Substitutions in a minibinder against a Planctomycetaceae thioesterase

The target was a thioesterase family protein from a Planctomycetaceae bacterium, possibly one domain of it: MLSEIPAPFVSSPQTVEEQWIDFNGHLNMAYYGVLFDRTADDPFADFGMGPEYLKRTNCSTFMLEAKYHYLRELHVGDEVVATLQVLDVSDKCLHYVQELHHAQKGWLSAVMEALVIHVDMATRKPAPFPAEIQKSLLAVLDAHRALPTPRHVGSRIGIRRK

The starting design was a 79-residue minibinder: DLARIRARAEALARRVEGMRASDALERIQAFAADLRAKGYRVLVLEDDPPDRGSATLYILRNGRTVLSVEFRYLSDDDQ

A model of the two together, with the target as the first chain:
């Protein structure tokens, strides 16, 4: 039996590094992006777009949009894990969400909703995913369809007036 | 034994369904601590759904999920 697709993906632990901390001892907002980027590596490898993908295909994915929600601060030495859930797939785009949790305590620290586009590096233009990648992404999407959509997905940045 | 752990986790999931989040999470974290004491790599991750309180327990091996069990309970905010 082939291995089951994780639903959602759950990353290995990552540690908040001292050089990412502001004077208040909190993770600077810019470095949440590093944590989300590093924790996407294994899911992208499972899609077939791991570290050798660029060399093998001369294609890559580029971030088009990223939306962040910062919910609870992190401190130097905190361990975190991220979940990754695929929300939608087109011929050349992948829409997904990551949730960053404190690894030991479990609480949700931040959410990143992302849209990436597949690019042929020779032309520097959008290009469809290769057939094997498209098949892999659609299988993940199917496996993730039963997951609840995190409440921050699709929200508009703005002042909430209630 | 993962099968035995799954059965125990599912039984706990049934027990916490009617509990408030703080009580449920205390029991879930105690179960996770017991598994960690036995050498398992265990994560308990809290969801933030607007409709219900939930958390998922994961057992990892070589950085991959080998077991997951969802727990649902009453949100403390939905009293």
């Amino acid at each position: 039996m082939l291995s089951e697709i994780p639903a959602p993906f759950v990353s290995s632990p990552q540690t908040v590094e001292e050089q990412w901390i502001d004077f208040n001892g909190h993770l600077n907002m810019a470095y949440y992006g590093v944590l989300f980027d590093r924790t996407a590596d294994d899911p992208f490898a499972d899609f077939g777009m791991g570290p050798e993908y660029l060399k093998r295909t001369n294609c890559s994915t580029f971030m088009l949009e990223a939306k962040y929600h910062y919910l609870r601060e992190l401190h130097v030495g905190d361990e975190v894990v991220a979940t990754l859930q695929v929300l939608d797939v087109s011929d050349k785009c992948l829409h997904y969400v990551q949730e960053l949790h404190h690894a030991q305590k479990g609480w949700l620290s931040a959410v990143m909703e992302a849209l990436v586009i597949h690019v042929d590096m020779a032309t520097r233009k959008p290009a469809p995913f290769p057939a094997e990648i498209q098949k892999s992404l659609l299988a993940v999407l199917d496996a993730h369809r039963a997951l609840p959509t995190p409440r921050h997905v699709g929200s508009r940045i703005g002042i909430r007036r209630k | 034994d993962l099968a035995r752990i799954r059965a125990r986790a599912e039984a706990l999931a049934r027990r916490v369904e009617g509990m408030r989040a703080s009580d449920a999470l205390e029991r879930i974290q105690a179960f996770a601590a017991d598994l960690r004491a036995k050498g398992y790599r265990v994560l308990v991750l809290e969801d933030d759904p607007p409709d219900r309180g939930s958390a998922t327990l994961y057992i990892l091996r070589n950085g991959r999920t080998v077991l997951s069990v969802e727990f649902r309970y009453l949100s403390d905010d939905d009293q």

The site on the target comprised strand residues V81, T83, H101 and H102, helix residue D46, and loops around P6 to P13, L71, A103 to L108 and P148 to H152. The binder faced it mainly with its strands and the loop after its first strand. All structures and outcomes here were computed, and none was measured in a laboratory. Substitutions always refer to the binder.

Trial 1. T65V changed a third-strand threonine that grazed target V10. The substitution was predicted to be harmless, and the starting design was kept. Valine settled against V10 while binder Y58 lost its contact there, so one nonpolar contact may simply have replaced another.

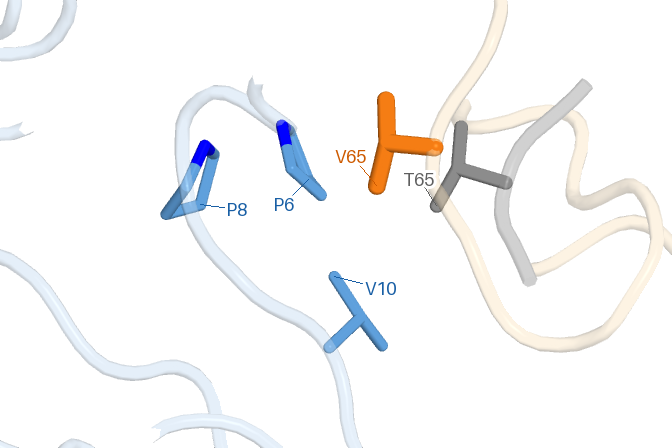
T65V near target P6, P8 and V10, with the old side chain gray, the new one orange and target residues blue. Only one of the repeated predictions is pictured each time, with dashes for its possible hydrogen bonds; some don't hold up in repeat predictions, and the text doesn't count them.

Trial 2. V44I/L45M altered the first strand, where V44 brushed target G106 and L45 lay against target V81 and H101. The variant ranked far worse, with no reliable bound pose. The longer, more flexible methionine may have fitted poorly in the leucine's place, but the two substitutions could not be separated.

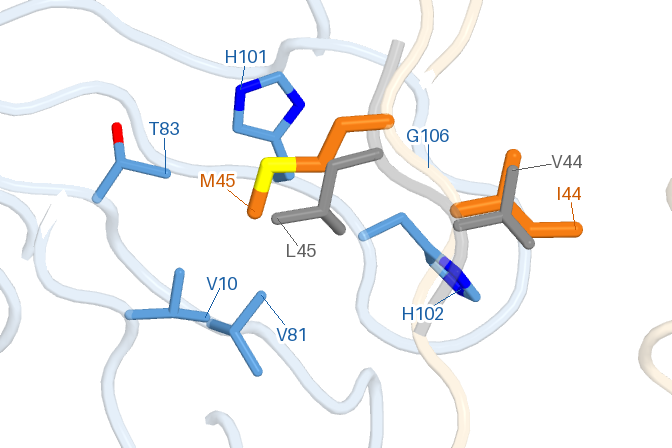
L45M and V44I with target V81, H101 and G106.

Trial 3. L45F/Y58E replaced the same leucine and a second-strand tyrosine that rested on target V10. Binding was predicted to be far worse, and no convincing complex emerged. A rigid ring could have crowded target V81 and H101, and a carboxylate would be a poor partner for valine. Either might have been responsible.

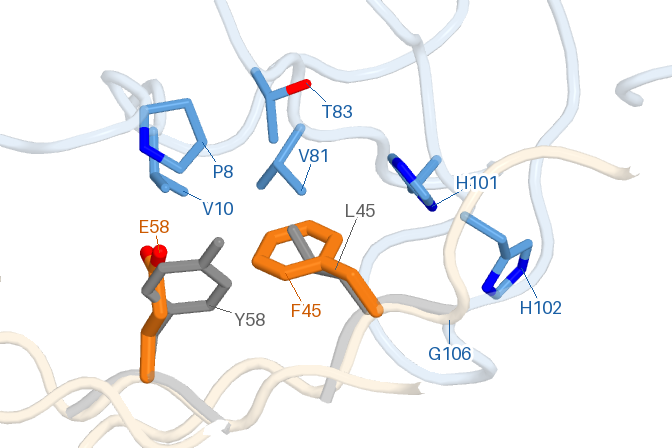
L45F and Y58E laid onto the earlier design's pose, near target V10, V81 and H101.

Trial 4. Y58F removed only the hydroxyl from the ring beside target V10. The rank stayed about the same, and the substitution was not kept. Phenylalanine touched both P8 and V10 of the target, which suggested that the hydroxyl was dispensable.

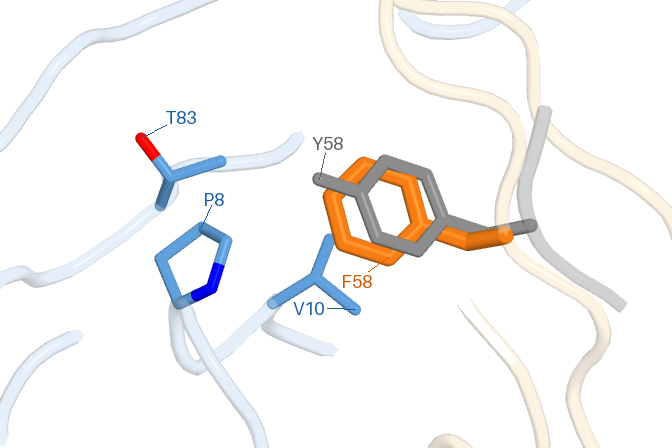
Y58F with target P8, V10 and T83.

Trial 5. V44A shortened the first-strand residue that brushed target G106. Predicted binding was essentially unchanged, so the starting design remained the best design so far. Alanine only skimmed target K105 and G106, and this side chain seemed to contribute little. Backbone contacts appeared elsewhere, from binder Q29 to target K105 and binder D48 to target R151, without evident benefit.

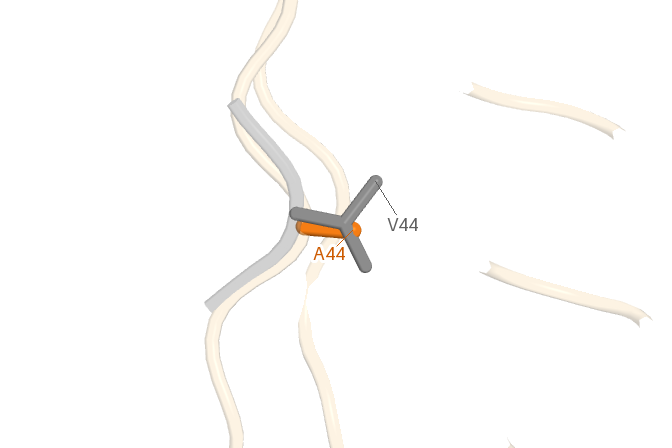
V44A, with no target residue close enough to be drawn.

Trial 6. L45Y/D48E/P50E/R64K changed the leucine on target V81 and H101, along with two loop residues and a third-strand arginine. D48 had lain against target L108 and formed a salt bridge with target R151, which P50 grazed, while R64 paired with target D46. The combination ranked far worse and could not be placed reliably on the target. A bulky residue at 45 was again a suspect, though any of the substitutions could have contributed.

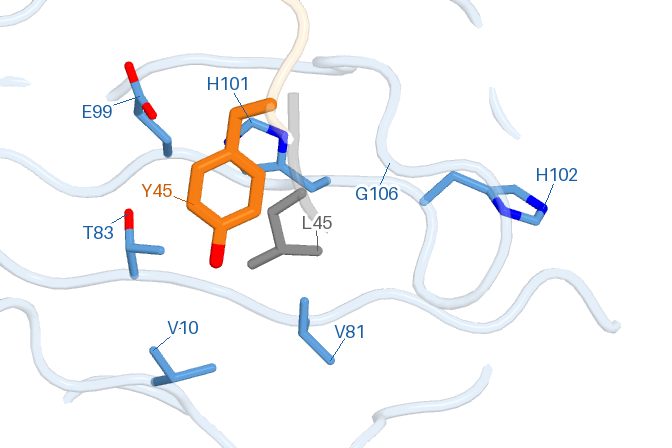
L45Y with target V81, T83, H101 and H102.

Trial 7. L43K/V44L/E46D/D48G spanned the first strand and the following loop. L43 had touched target V81 and A103, V44 had brushed target G106, and D48 had met target L108 and R151. E46 had lain along target G106 and W107, with backbone hydrogen bonds to target H101 and G106. The variant was predicted to bind far worse, and its pose was uncertain. Putting a charge on a nonpolar patch, shortening residue 46 and removing the side chain at 48 were all plausible causes.

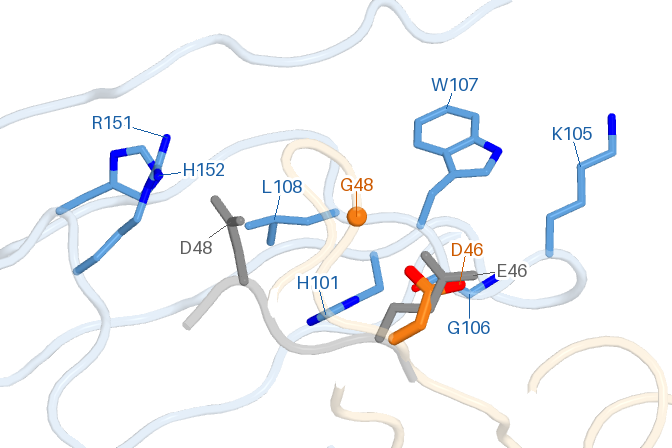
E46D and D48G laid onto the earlier design's pose, near target G106, W107, L108 and R151.

Trial 8. P49Y/T65V combined the replacement of a loop proline, which had no steady target contact, with the change beside target V10. The pair was predicted to improve binding and became the best design so far. Y49 lay against target P148 and P150 and made a backbone hydrogen bond to target R151, while V65 met target V10. Binder D48 gained a backbone-to-backbone bond with R151, although binder E46 lost its bond to target H101. Since T65V alone had been neutral, the tyrosine probably supplied the gain, as aromatic rings sit well against prolines.

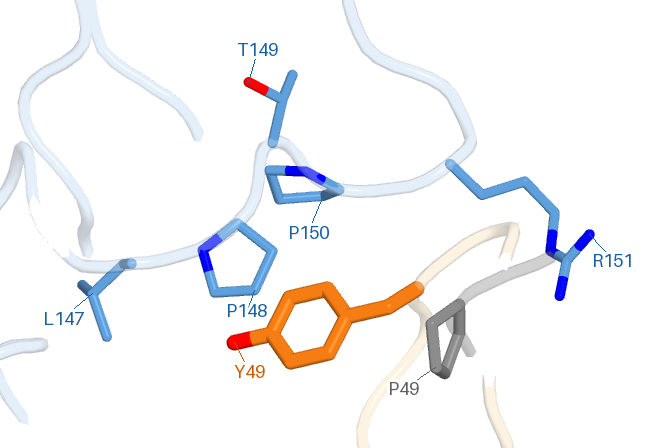
P49Y with target P148, P150 and R151.

Trial 9. D47N neutralized a loop aspartate that had no steady target contact in the current design. It ranked better and was carried forward. Asparagine made no steady contact either, so the contacts did not explain the gain. D47 had been near target E99 in the starting design, making relief of charge repulsion one possibility.

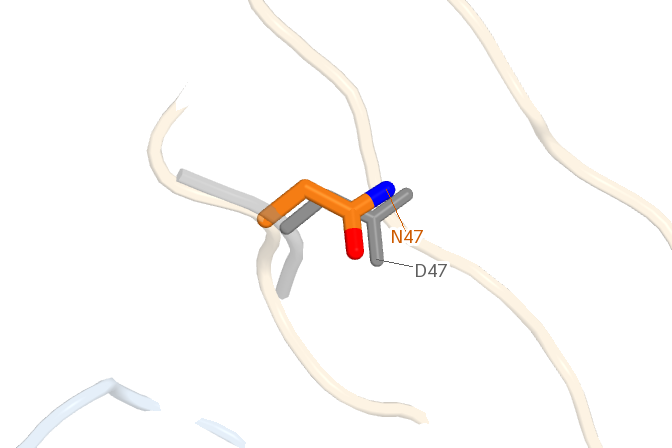
D47N, with no target residue near enough to be shown.

Trial 10. R41E reversed the charge of a first-strand residue with no lasting target contact. The reversal was predicted to be harmless, but was not adopted. Glutamate also stayed clear of the target, so charge here apparently mattered little.

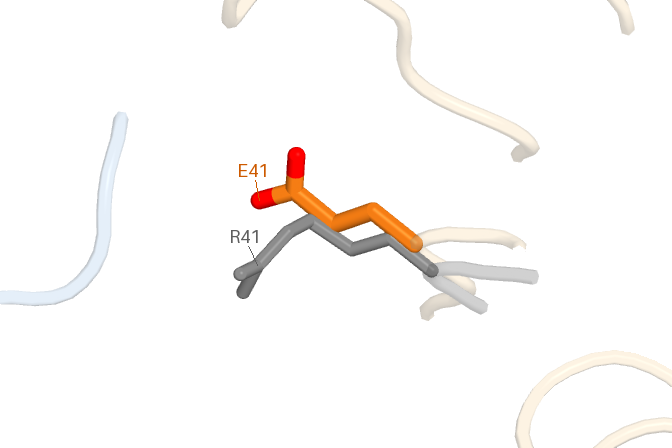
R41E, with no target residue within drawing range.

Trial 11. L43H/L45A replaced both first-strand leucines that touched target V81, of which L45 also met target H101. This pair was predicted to impair binding severely. H43 contacted target V81 and A103 and hydrogen bonded to the A103 backbone, while A45 kept H101 but no longer reached V81. The new bond probably could not repay the lost nonpolar cover, though neither substitution was tested alone.

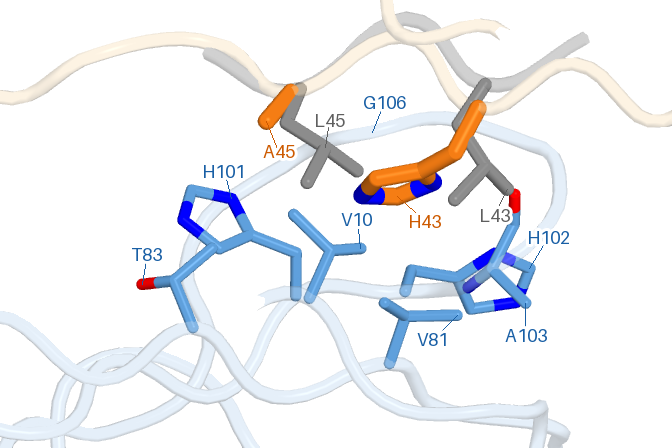
L43H and L45A with target V81, H101 and A103.

Trial 12. Q29N/K38R/E46R/V65L touched the second helix and two strands. Q29 had hydrogen bonded to the backbone of target K105, K38 had no steady contact, E46 had lain along target G106 and W107, and V65 had met target V10. The variant ranked worse. Its pose shifted, N29 lost K105, and R38 remained out of contact. R46 kept G106 and gained a backbone bond to target H101 but lost W107, and L65 only grazed the target's P6 to V10 loop. Binder D48 also lost its packing against target L108 and R151. The loss seemed spread across the interface, with no single cause identifiable.

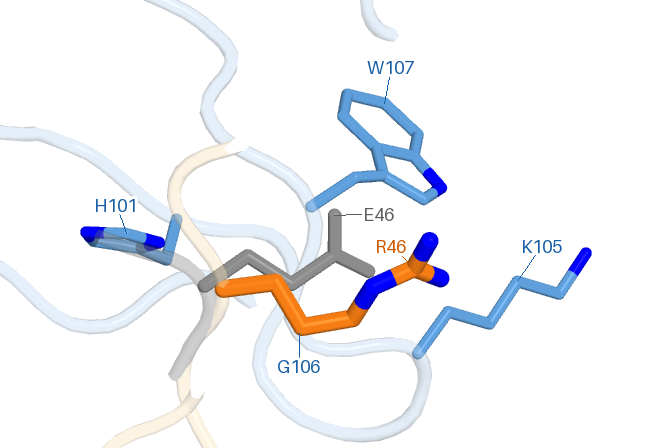
E46R with target H101, K105, G106 and W107.

Trial 13. R8E/N62D added negative charge in the first helix and a loop, at positions without steady target contacts. The rank hardly moved, and neither substitution was kept. Both new residues stayed off the interface, which probably explained the tolerance.

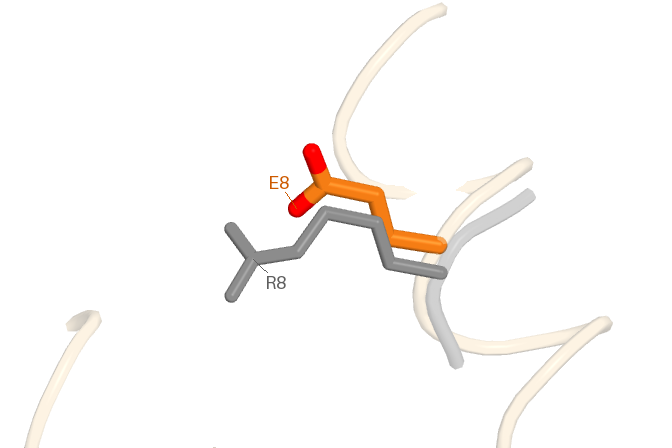
R8E, with no target residue close enough to appear.

Trial 14. V42A/I59V/R64K/F71I trimmed three nonpolar strand residues that had no steady target contact and replaced R64, which by then only grazed target E4, P6 and D46. The set was predicted to be helpful and became the best design so far. K64 rested on target P6 and formed a salt bridge with target D46, and binder L60 came against target V10. A42, V59 and I71 stayed out of contact. Lysine offered the most direct explanation, but the smaller residues might also have adjusted how the sheet sat.

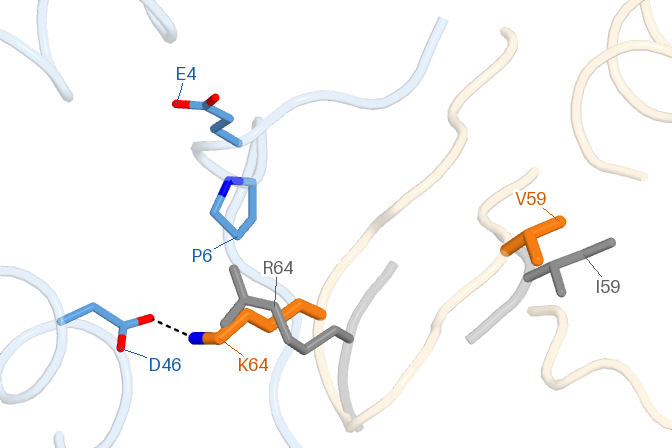
R64K and I59V with target E4, P6 and D46.

Trial 15. Y58E, this time alone, replaced the ring lying on target P8 and V10. The design was predicted to bind far worse. Glutamate kept V10 but lost P8, and binder L45 moved from target V81 to V10. Binder L60 and K64 lost their packing on target V10 and P6, respectively. A charge on this nonpolar patch apparently unsettled the surrounding contacts too.

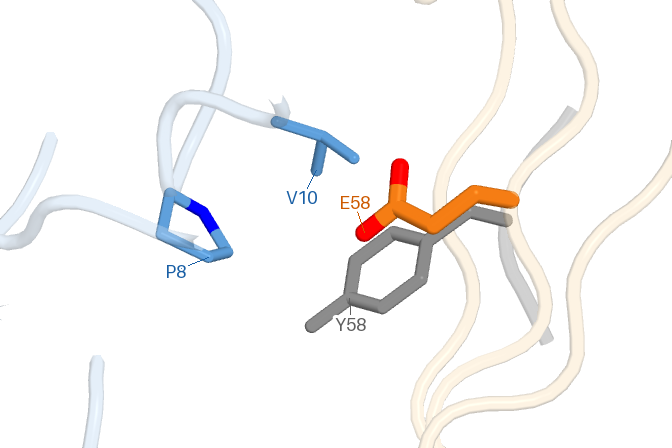
Y58E with target P8 and V10.

Trial 16. L43Y/Y49D replaced the leucine on target V81 and the tyrosine that met target P148, P150 and R151. Together they were predicted to be harmful. Y43 kept V81 and added target A103, whereas D49 made no steady contact. Losing the ring at 49 was the likelier cause, in line with trial 8, although it was not isolated.

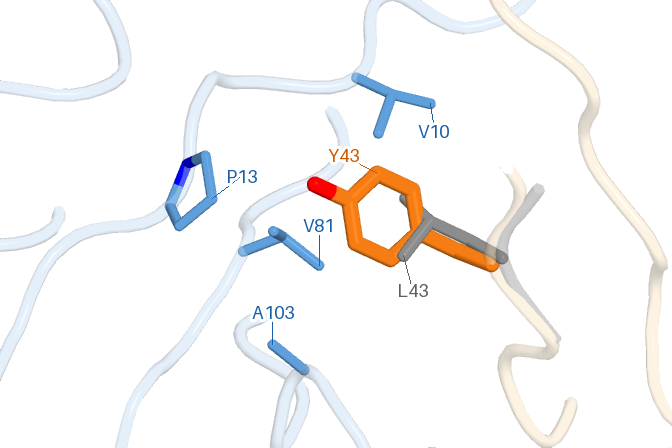
L43Y with target V10, P13, V81 and A103.

Trial 17. Y58I put a branched aliphatic residue in place of the ring on target P8 and V10. It ranked worse. Isoleucine held V10 but not P8, and although binder V65 gained target P6, binder L45, L60 and K64 lost the same packing as in trial 15. With phenylalanine tolerated earlier, the position appeared to need a ring's breadth as well as nonpolar character.

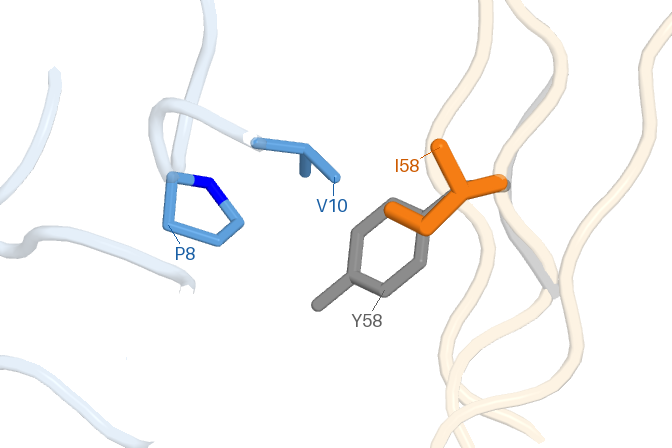
Y58I with target P8 and V10.

Trial 18. D48N neutralized the loop aspartate that lay against target L108 and R151, with a salt bridge and backbone bond to R151 and a hydrogen bond to target H152. Predicted binding stayed about level, and D48 was retained. Asparagine gave up the salt bridge, but kept the other contacts and added hydrogen bonds to target E99 and the R151 backbone. These may have offset both the lost charge pair and some packing lost by binder Y49, P50 and L60.

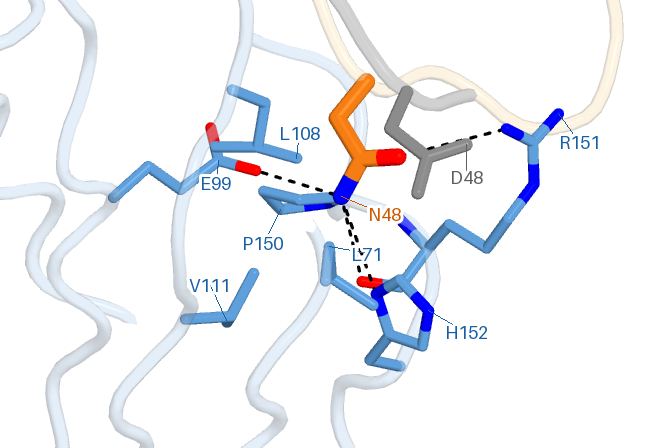
D48N with target E99, L108, R151 and H152.

The best design overall came from trial 14 and carried V42A/D47N/P49Y/I59V/R64K/T65V/F71I. It ranked far better than the start, and its interface was predicted with confidence.

Final sequence: DLARIRARAEALARRVEGMRASDALERIQAFAADLRAKGYRALVLENDYPDRGSATLYVLRNGKVVLSVEIRYLSDDDQ

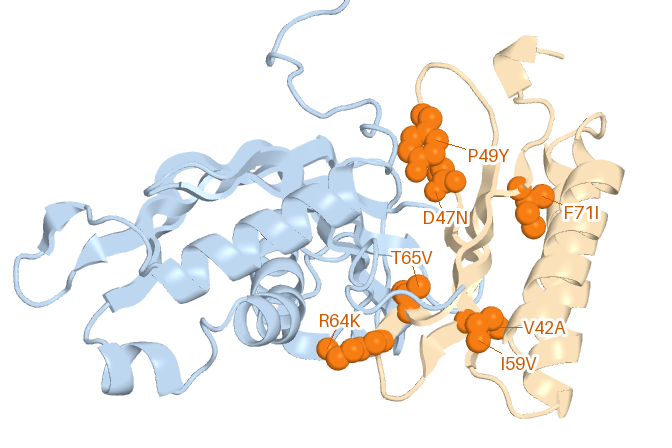
The whole final complex, with the target pale blue, the binder pale orange and side chains that differ from the start as orange spheres.

For this target, the predictions favored nonpolar cover at three patches. Binder L43 and L45 covered target V81, with L45 also meeting H101. Every variant that changed L45 ranked far worse, though always alongside other substitutions. Binder 58 needed an aromatic ring, tyrosine or phenylalanine, over target P8 and V10, flanked by binder L60 and V65. Tyrosine at binder 49 suited target P148 and P150.

Around these patches, the favored design placed binder E46 along target G106 and W107, Q29 at the target K105 backbone, and K64 by target P6 and D46. Aspartate or asparagine served at binder 48 against target L108, R151 and H152, and asparagine was preferred to aspartate at 47. The predictions argued against glutamate or isoleucine at 58 and, less directly, against replacing L45 or putting aspartate at 49. Charge changes at binder 8, 41 and 62 offered no predicted gain.